# Designing a minibinder for a family 43 glycoside hydrolase

The target is a glycoside hydrolase family 43 protein from Cordycipitaceae.

Target sequence: MYYTARKNGGNHCIGVATSNTAMGPYKPHDQPLVCDDDSGGVIDPSGYDDGKDRWLVWKVDGNSKGGATTCQPGRPSGDYIPTPIKIQRMARDGLTLLDAPKVILDNEGRSNDGIVEAANLYKVPDGDFVVFYSAHCFSSDDYDIEYAWSSTIDGKYEDRGILFRSADHIGIYGPGHCDIDPNGVNMVFHGRENPNDGQAARVLYSATLHIEGRNIHH

Starting binder: MDEDVPRITKEELFKLIKEAQKENPHFSVYVGSSFDLDDDNAAFLFRFDGKFFARLGGKVYRLEL

Here is the predicted structure of the unmutated complex.
């Protein structure tokens, strides 16, 4: 299990805890896997297993450094700061990072409210890789589930699409932070039951996905 | 081992979440690894060995969709 924790008085880092079962107990390893204090810290780890290698994906928490964002009152000034989604190859043990990390996606400024986060990978059988991610402010109705495509797991992801948003009129507000089963059929995520209620607690949603080429429908 | 984990449907889990929210209006849902491991304030949805699980109220369930 990969998790986010705050380093002593600093920004967030990603650690790993291991268990033989889903129930735990999980044993945290003493050293963090990934830290990036100069960039604002790292959050939202997800693992991917392609059968040969493992991969770790995370969000660089650049919006924690200040700068322009609509998500924190009193901070919507200056230039937008990068919040790249990064990937790095990992050994089969799920504990040893290999090679250097690469940027696969980033926010595009105002159009994302300066944030992309919560990335999870899926590989279409006999097809391309897709990254599912969330953009905009978590507490806004604009928080959504989006996707992008690459022919390689660690390339630049392009051809962005929107999978779930409040404006789809499906009774889900601020849908986001999804995860996908390995067969790409079932997605879980959370959202709010009411519009304009950004402080409300979130509830569970799920959907069955249908993929045609580079288009994804629910 | 994971076969011994009690199962829960999406509908049953949603009911548990709504019940927890009546007692704590800030009880919420998180997906993946969280900073917080406090089961009194959240349900955590995660994957383990390619299967979905939920942790809340000090218990872990295999989530059935």
């Amino acid at each position: 299990m990969y998790y986010t924790a705050r380093k002593n008085g600093g920004n967030h880092c990603i650690g790993v805890a291991t268990s033989n079962t889903a129930m735990g107990p999980y044993k945290p390893h003493d050293q963090p896997l990934v830290c990036d204090d100069d960039s604002g810290g790292v959050i939202d780890p997800s693992g991917y297993d392609d059968g040969k290698d493992r991969w770790l994906v995370w969000k660089v928490d650049g919006n924690s450094k200040g700068g322009a964002t609509t998500c924190q009152p009193g901070r919507p000034s200056g230039d937008y700061i990068p919040t790249p989604i990064k990937i790095q190859r990992m050994a089969r043990d799920g504990l040893t990072l290999l090679d250097a990390p690469k940027v696969i996606l980033d926010n595009e400024g105002r159009s994302n409210d300066g944030i992309v986060e919560a990335a999870n990978l899926y590989k279409v059988p006999d097809g391309d890789f897709v990254v599912f991610y969330s953009a905009h402010c978590f507490s806004s109705d604009d928080y959504d589930i989006e996707y992008a495509w690459s022919s390689t797991i660690d390339g630049k992801y392009e051809d962005r699409g929107i999978l779930f948003r409040s404006a789809d009129h499906i009774g889900i507000y601020g849908p986001g932070h999804c995860d996908i089963d390995p067969n790409g059929v079932n997605m879980v995520f959370h959202g709010r039951e009411n519009p304009n209620d950004g402080q409300a607690a979130r509830v569970l949603y799920s959907a069955t996905l249908h993929i045609e080429g580079r288009n994804i429908h629910h | 081992m994971d076969e011994d984990v009690p199962r829960i449907t999406k509908e049953e889990l949603f009911k548990l979440i709504k019940e927890a929210q009546k007692e704590n209006p800030h009880f919420s849902v998180y997906v993946g690894s969280s900073f917080d491991l406090d089961d009194d304030n959240a349900a955590f949805l995660f994957r383990f060995d390619g299967k979905f699980f939920a942790r809340l109220g000090g218990k872990v369930y295999r989530l059935e969709l």

All structures and binding outcomes here are computed predictions, with no measurements behind them.

## 1. Lys10Asn and Phe48Leu

The predicted verdict on Lys10Asn with Phe48Leu is a setback. Asn10 preserves the hydrogen bond to target Ser206. But where the binder's Phe48 ring lies against target Thr21, Ala22 and Tyr26, leucine reaches only Ala22. Poorer coverage of that loop may be the cost, and the starting binder remains the working design.

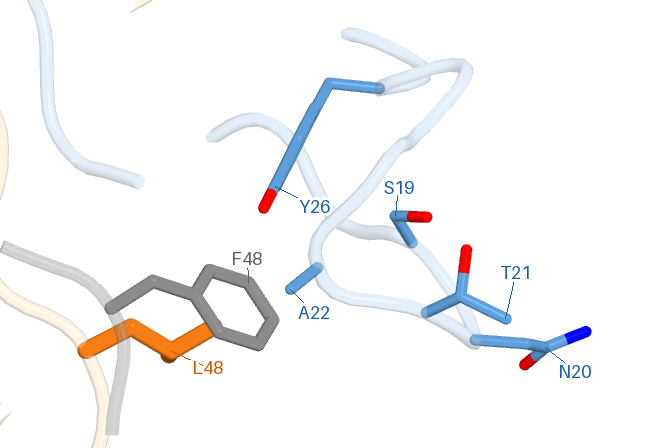
Phe48Leu, with the old side chain gray, the new one orange and target residues, including Thr21, Ala22 and Tyr26, blue. Only one of the repeated predictions is pictured each time, with dashes for its possible hydrogen bonds; some don't hold up in repeat predictions, and the text doesn't count them.

## 2. Val5Leu, Lys10Gln, Val31Gln and Phe48Tyr

When you put Val5Leu, Lys10Gln, Val31Gln and Phe48Tyr into the binder, predicted affinity falls sharply. Tyr48 hydrogen-bonds to the target backbone from Ser19 to Thr21 but loses Tyr26, while Gln31 brings a polar side chain against target His177. Burying polar groups means stripping away water, a cost the new bonds may not repay.

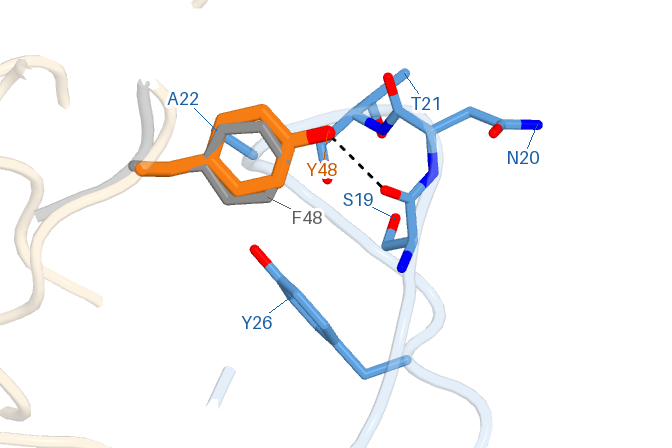
Phe48Tyr beside target Ser19 to Ala22 and Tyr26.

## 3. Phe27Tyr and Phe53Val

With Phe27Tyr and Phe53Val, the binder is expected to rank alongside the working design. Either ring at loop position 27 only grazes the target near Ala201. Val53 gives up most of phenylalanine's contact with target Ala22, which suggests that contact matters little. Neither replacement is kept.

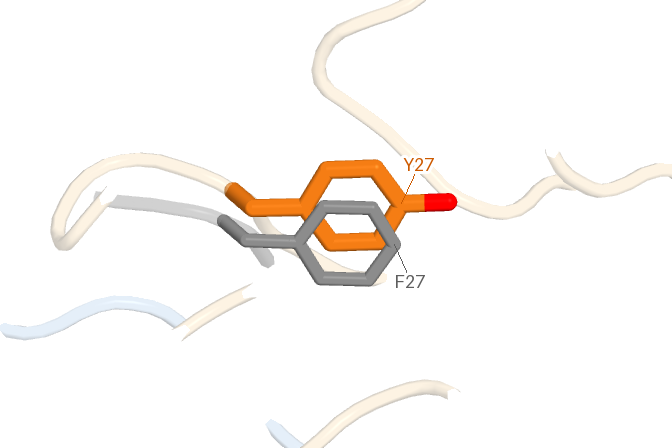
Phe27Tyr, with no target residue near enough to show.

## 4. Tyr30Gln and Phe35Pro

On this prediction, Tyr30Gln and Phe35Pro would make binding stronger. Binder position 30 skims target His190 before and after. The visible change is in the binder's loop, where Phe35 hardly reaches target Thr4 but Pro35 nestles against Tyr3, Ala17 and Pro28. Proline's compact, rigid ring may suit this patch, though it is not tested alone. This variant becomes the working design.

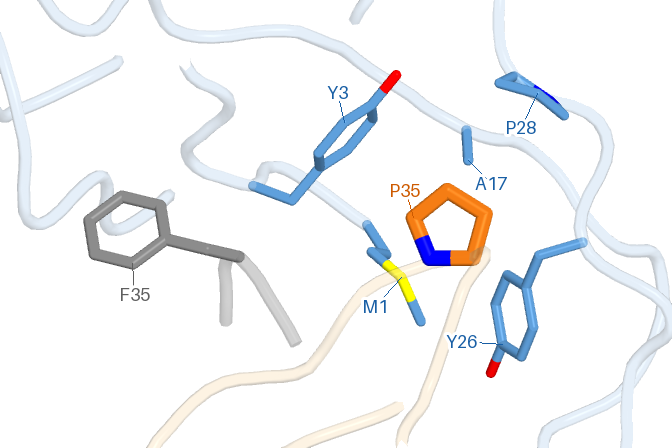
Phe35Pro near target Tyr3, Ala17 and Pro28, with the old binder overlaid on the new pose.

## 5. Met1Thr, Lys10Met, Val29Asp and Phe52Lys

Met1Thr, Lys10Met, Val29Asp and Phe52Lys add up to a large predicted setback. No reliable bound structure emerges, so only the old contacts offer clues. Binder Val29 sits against target His190 and Arg202 to Leu204, and binder Phe52 covers Asp179 to Asp181, Asn186 and Val188. Charges are plausibly unwelcome in such closely packed spots.

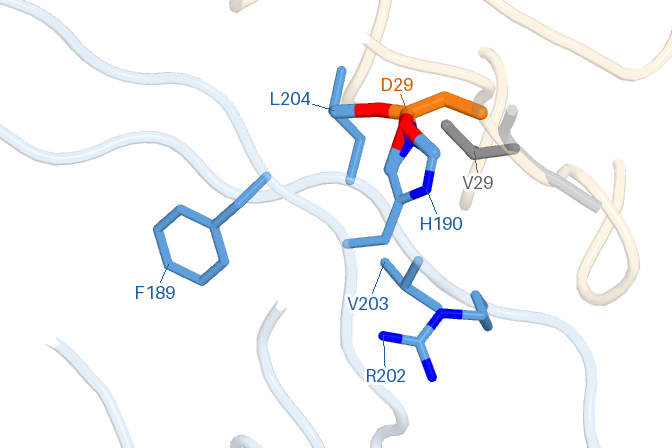
Val29Asp with target His190, Arg202, Val203 and Leu204.

## 6. His26Val, Ser33Met, Arg47Met and Phe52Thr

Introduce His26Val, Ser33Met, Arg47Met and Phe52Thr, and computed affinity drops steeply, leaving the binder's placement uncertain. Methionine cannot reproduce the salt bridge from binder Arg47 to target Asp179, and threonine offers far less surface than Phe52. Both changes could undermine the hold on the same target loop.

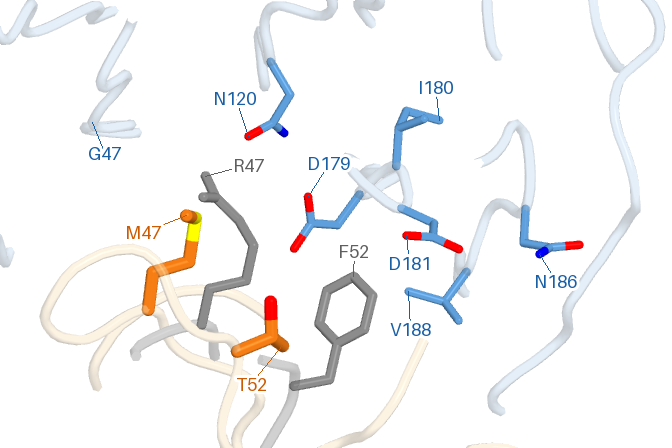
Arg47Met and Phe52Thr with target Asp179 to Asp181 and Val188.

## 7. Ser28Ala, Gln30Met, Phe52Leu and Leu65Ile

Carrying Ser28Ala, Gln30Met, Phe52Leu and Leu65Ile, the binder is predicted to rank far below the working design, with no dependable pose. Alanine lacks the hydroxyl that binder Ser28 offers to the backbone of target Arg202. Leu52 stays hydrophobic but may be a poor substitute for a flat ring.

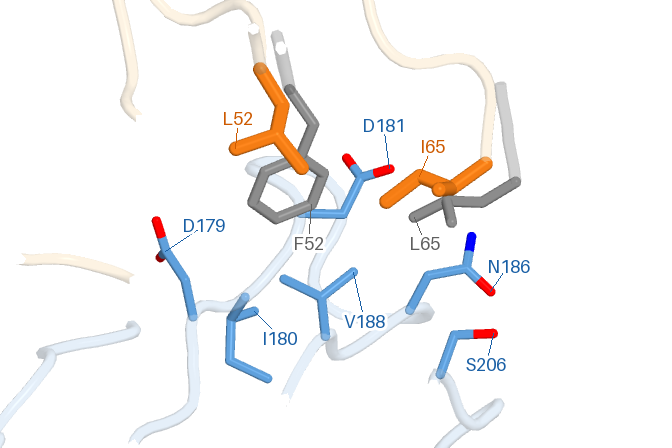
Phe52Leu and Leu65Ile with target Ile180, Asn186 and Val188.

## 8. Phe14Trp, Ile17Met, Ser28His and Ser34Asp

As modelled, Phe14Trp, Ile17Met, Ser28His and Ser34Asp would make binding much weaker. Trp14 spreads from target Val203 onto Glu193 and Leu204, yet binder positions 21 and 28 lose their hydrogen bonds to the target's Arg202 backbone. Asp34 also leaves target Tyr3. The bulkier side chains may be disturbing a close fit.

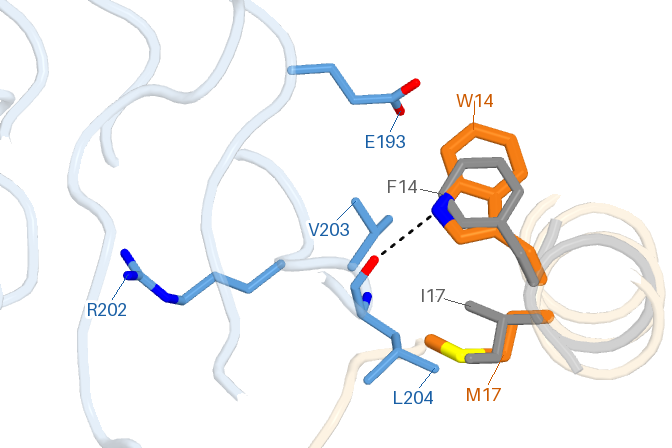
Phe14Trp and Ile17Met beside target Glu193 and Arg202 to Leu204.

## 9. Lys10Phe and Leu37Phe

For Lys10Phe with Leu37Phe, the computed result is a setback. Phe10 trades a hydrogen bond to target Ser206 for packing along Leu204 to Ser206, and Phe37 newly reaches target Met1 and Tyr26. Elsewhere, binder Ser28 and Val29 lose their hydrogen bonds to the target's Arg202 backbone, which may outweigh the added packing.

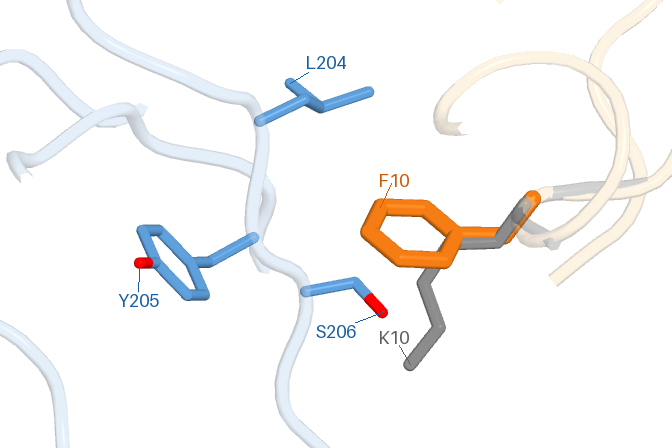
Lys10Phe beside target Leu204, Tyr205 and Ser206.

## 10. Pro25His, Phe46Tyr, Phe48Tyr and Leu65Phe

When Pro25His, Phe46Tyr, Phe48Tyr and Leu65Phe go in, expected affinity falls a long way. Tyr46 gains a hydrogen bond to the target backbone at Ala22, Tyr48 bonds along Ser19 to Thr21, and positions 25 and 65 keep their partners. These contacts do not explain the drop, although Tyr48 is shared with variant 2.

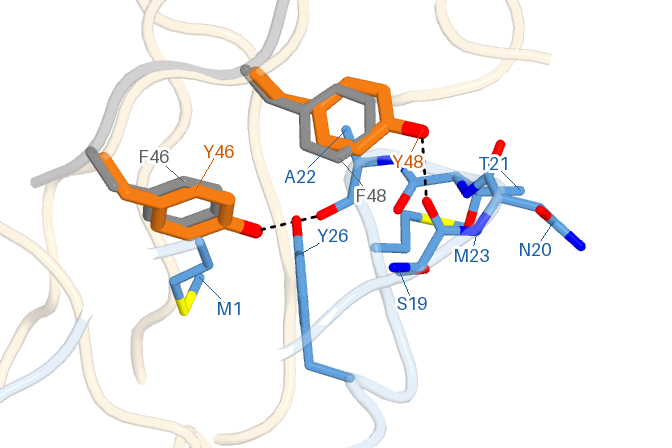
Phe48Tyr and Phe46Tyr near target Met1, Ser19 to Met23 and Tyr26.

## 11. Asp2Glu, Gln21Glu, Arg47Ile and Phe53Tyr

With Asp2Glu, Gln21Glu, Arg47Ile and Phe53Tyr, predicted binding lands far below that of the working design, and no convincing complex forms. As in variant 6, the binder loses the arginine that pairs with target Asp179. Removing a positive charge beside an acidic loop is a plausible cause, but the other replacements may contribute.

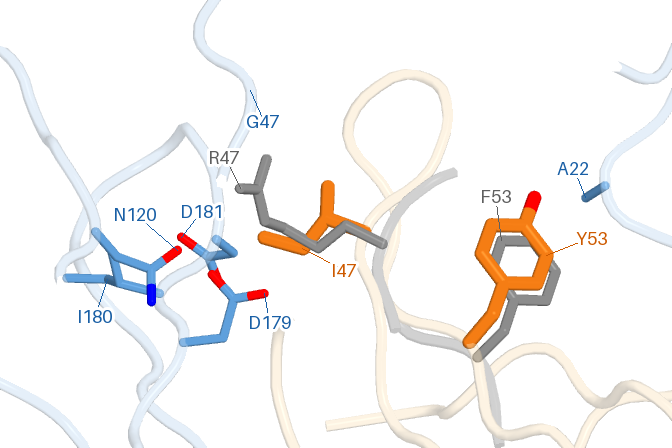
Arg47Ile and Phe53Tyr with target Ala22 and Asp179 to Asp181.

## 12. Leu13Ile and Phe52Trp

The prediction is that Leu13Ile and Phe52Trp would weaken binding greatly. Ile13 draws back from target Leu204, while Trp52 retains most of phenylalanine's partners. Binder Ser28 also loses its hold on target Ala201 and Arg202. Either the altered branching in the helix or the larger ring could shift how the binder sits.

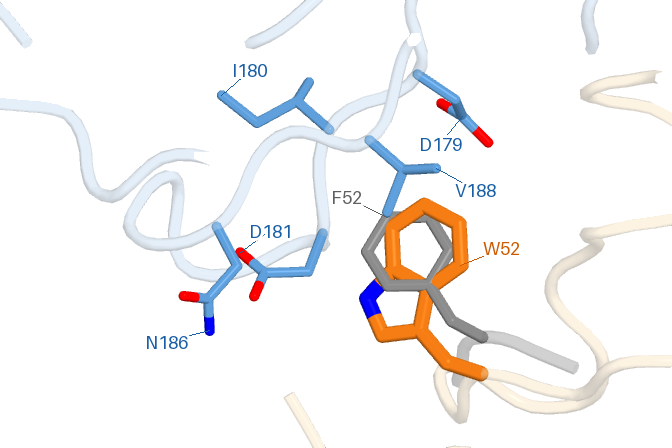
Phe52Trp beside target Asp179 to Asp181, Asn186 and Val188.

## 13. Lys10Phe, Ser28Asp, Val31Ile and Leu45Ile

Together, Lys10Phe, Ser28Asp, Val31Ile and Leu45Ile are a predicted improvement. Asp28 keeps the hydrogen bond to the target's Arg202 backbone and adds a salt bridge to its positive side chain. The longer Ile31 reaches target Phe189 as well as His177, Phe10 lies along target Leu204 to Ser206, and position 45 moves from target Val188 to Leu204.

Charge pairing and fuller hydrophobic packing may both help, but no single replacement can claim the gain. All four enter the working design.

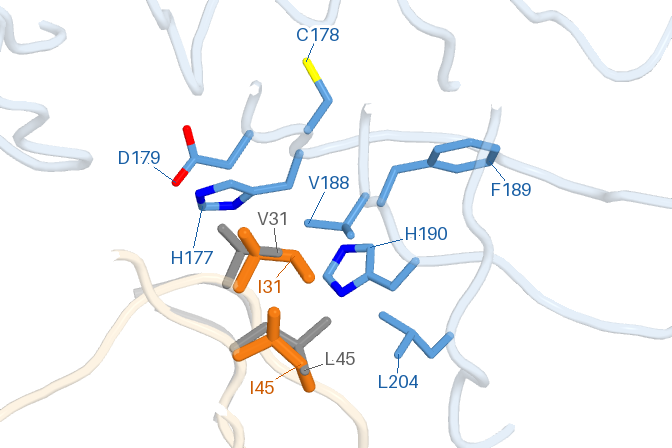
Val31Ile and Leu45Ile among target His177, Val188, Phe189 and Leu204.

## 14. Lys18Tyr, Gln21Asn, Phe52Val and Leu65Ala

Add Lys18Tyr, Gln21Asn, Phe52Val and Leu65Ala, and modelled affinity plunges, with no trustworthy placement on the target. Tyrosine cannot supply the salt bridge from binder Lys18 to target Glu193. Shrinking both Phe52 and Leu65 probably also uncovers target Val188.

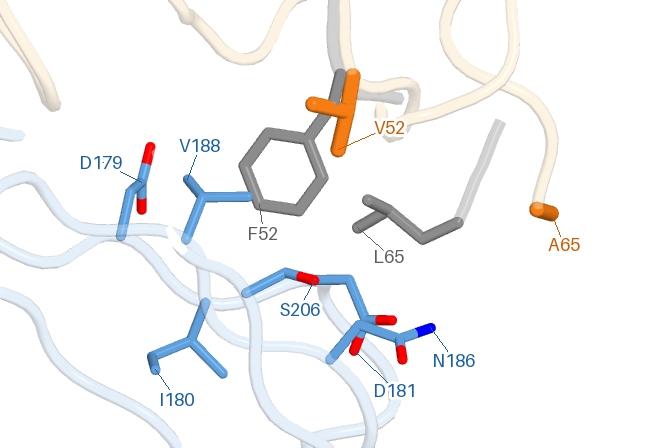
Phe52Val and Leu65Ala near target Ile180, Asn186 and Val188, with the variant overlaid on the earlier pose.

## 15. Asp2Val, Phe10Met, Phe27Gln and Ile31Ser

With Asp2Val, Phe10Met, Phe27Gln and Ile31Ser, the binder's computed standing is far below the working design. Met10 keeps the same partners. Ser31 hydrogen-bonds to target His177 but loses the packing there and on Phe189, while nearby binder Val29 comes away from target His190. A small polar side chain may leave this strand poorly supported.

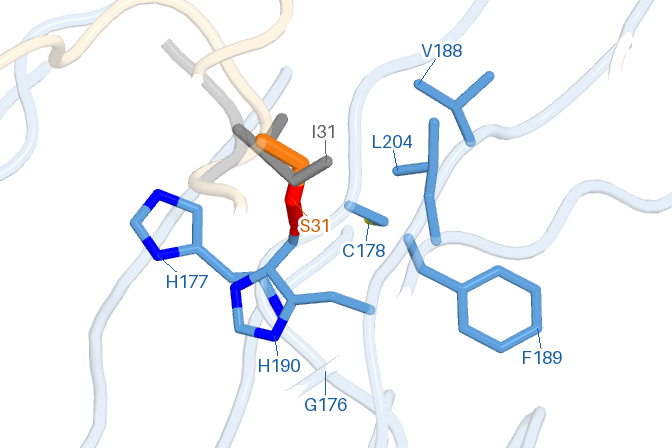
Ile31Ser beside target His177, Phe189 and His190.

## 16. Asp2Asn and Leu37Phe

On this prediction, Asp2Asn and Leu37Phe would leave binding about the same. Asn2 loses the hydrogen bond to the target's Ala22 backbone, while Phe37 picks up target Met1 and Tyr26. The effects may be minor or may cancel, and neither replacement is kept.

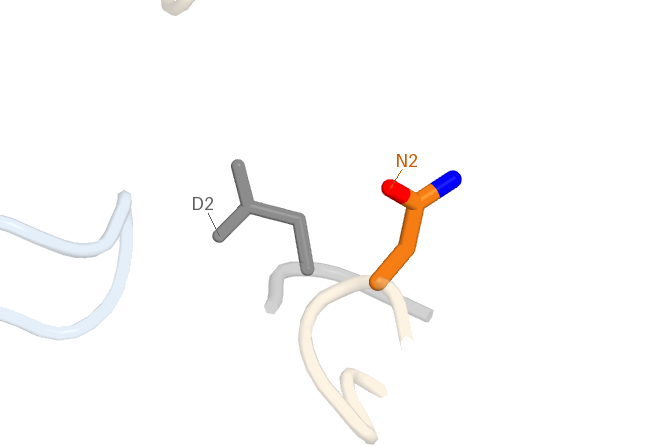
Asp2Asn, with the old binder overlaid on the new pose and no target residue near enough to show.

## What this target wants from a binder

The best design is variant 13, predicted to bind far better than the start through a confidently modelled interface. It carries Lys10Phe, Ser28Asp, Tyr30Gln, Val31Ile, Phe35Pro and Leu45Ile.

Final binder: MDEDVPRITFEELFKLIKEAQKENPHFDVQIGSSPDLDDDNAAFIFRFDGKFFARLGGKVYRLEL

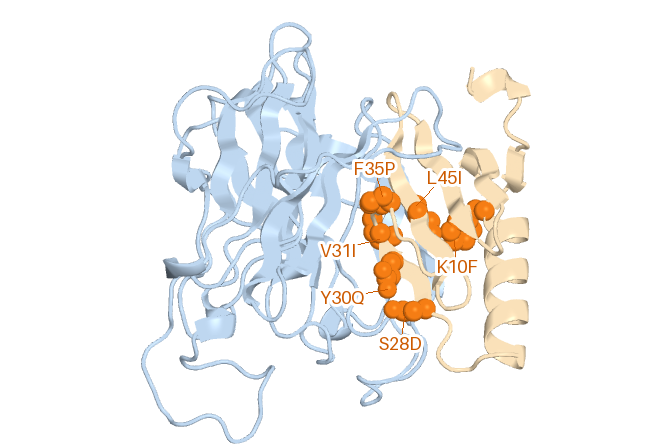
The final complex, with the target pale blue, the binder pale orange and side chains that differ from the start as orange spheres.

The predictions favor a hydrophobic center, with binder Phe10, Leu13, Phe14, Val29 and Ile45 covering the target strand from Val203 to Ser206, and binder Ile31 against His177 and Phe189. Around it, they favor a compact Pro35 near target Tyr3, and phenylalanines at 48 and 52 against the target's Thr21 and Ile180 loops. Complementary charges complete the fit: binder Lys18, Asp28 and Arg47 pair with target Glu193, Arg202 and Asp179, respectively.

Because replacements always come in groups, lessons about single positions are inferences. Still, every variant that replaces binder Arg47, Phe48 or Phe52 fares worse, even with another aromatic ring at 48 or 52. The predictions also disfavor polar side chains at binder positions 29 and 31, and added bulk that comes at the expense of position 28's hydrogen bond to the target's Arg202 backbone.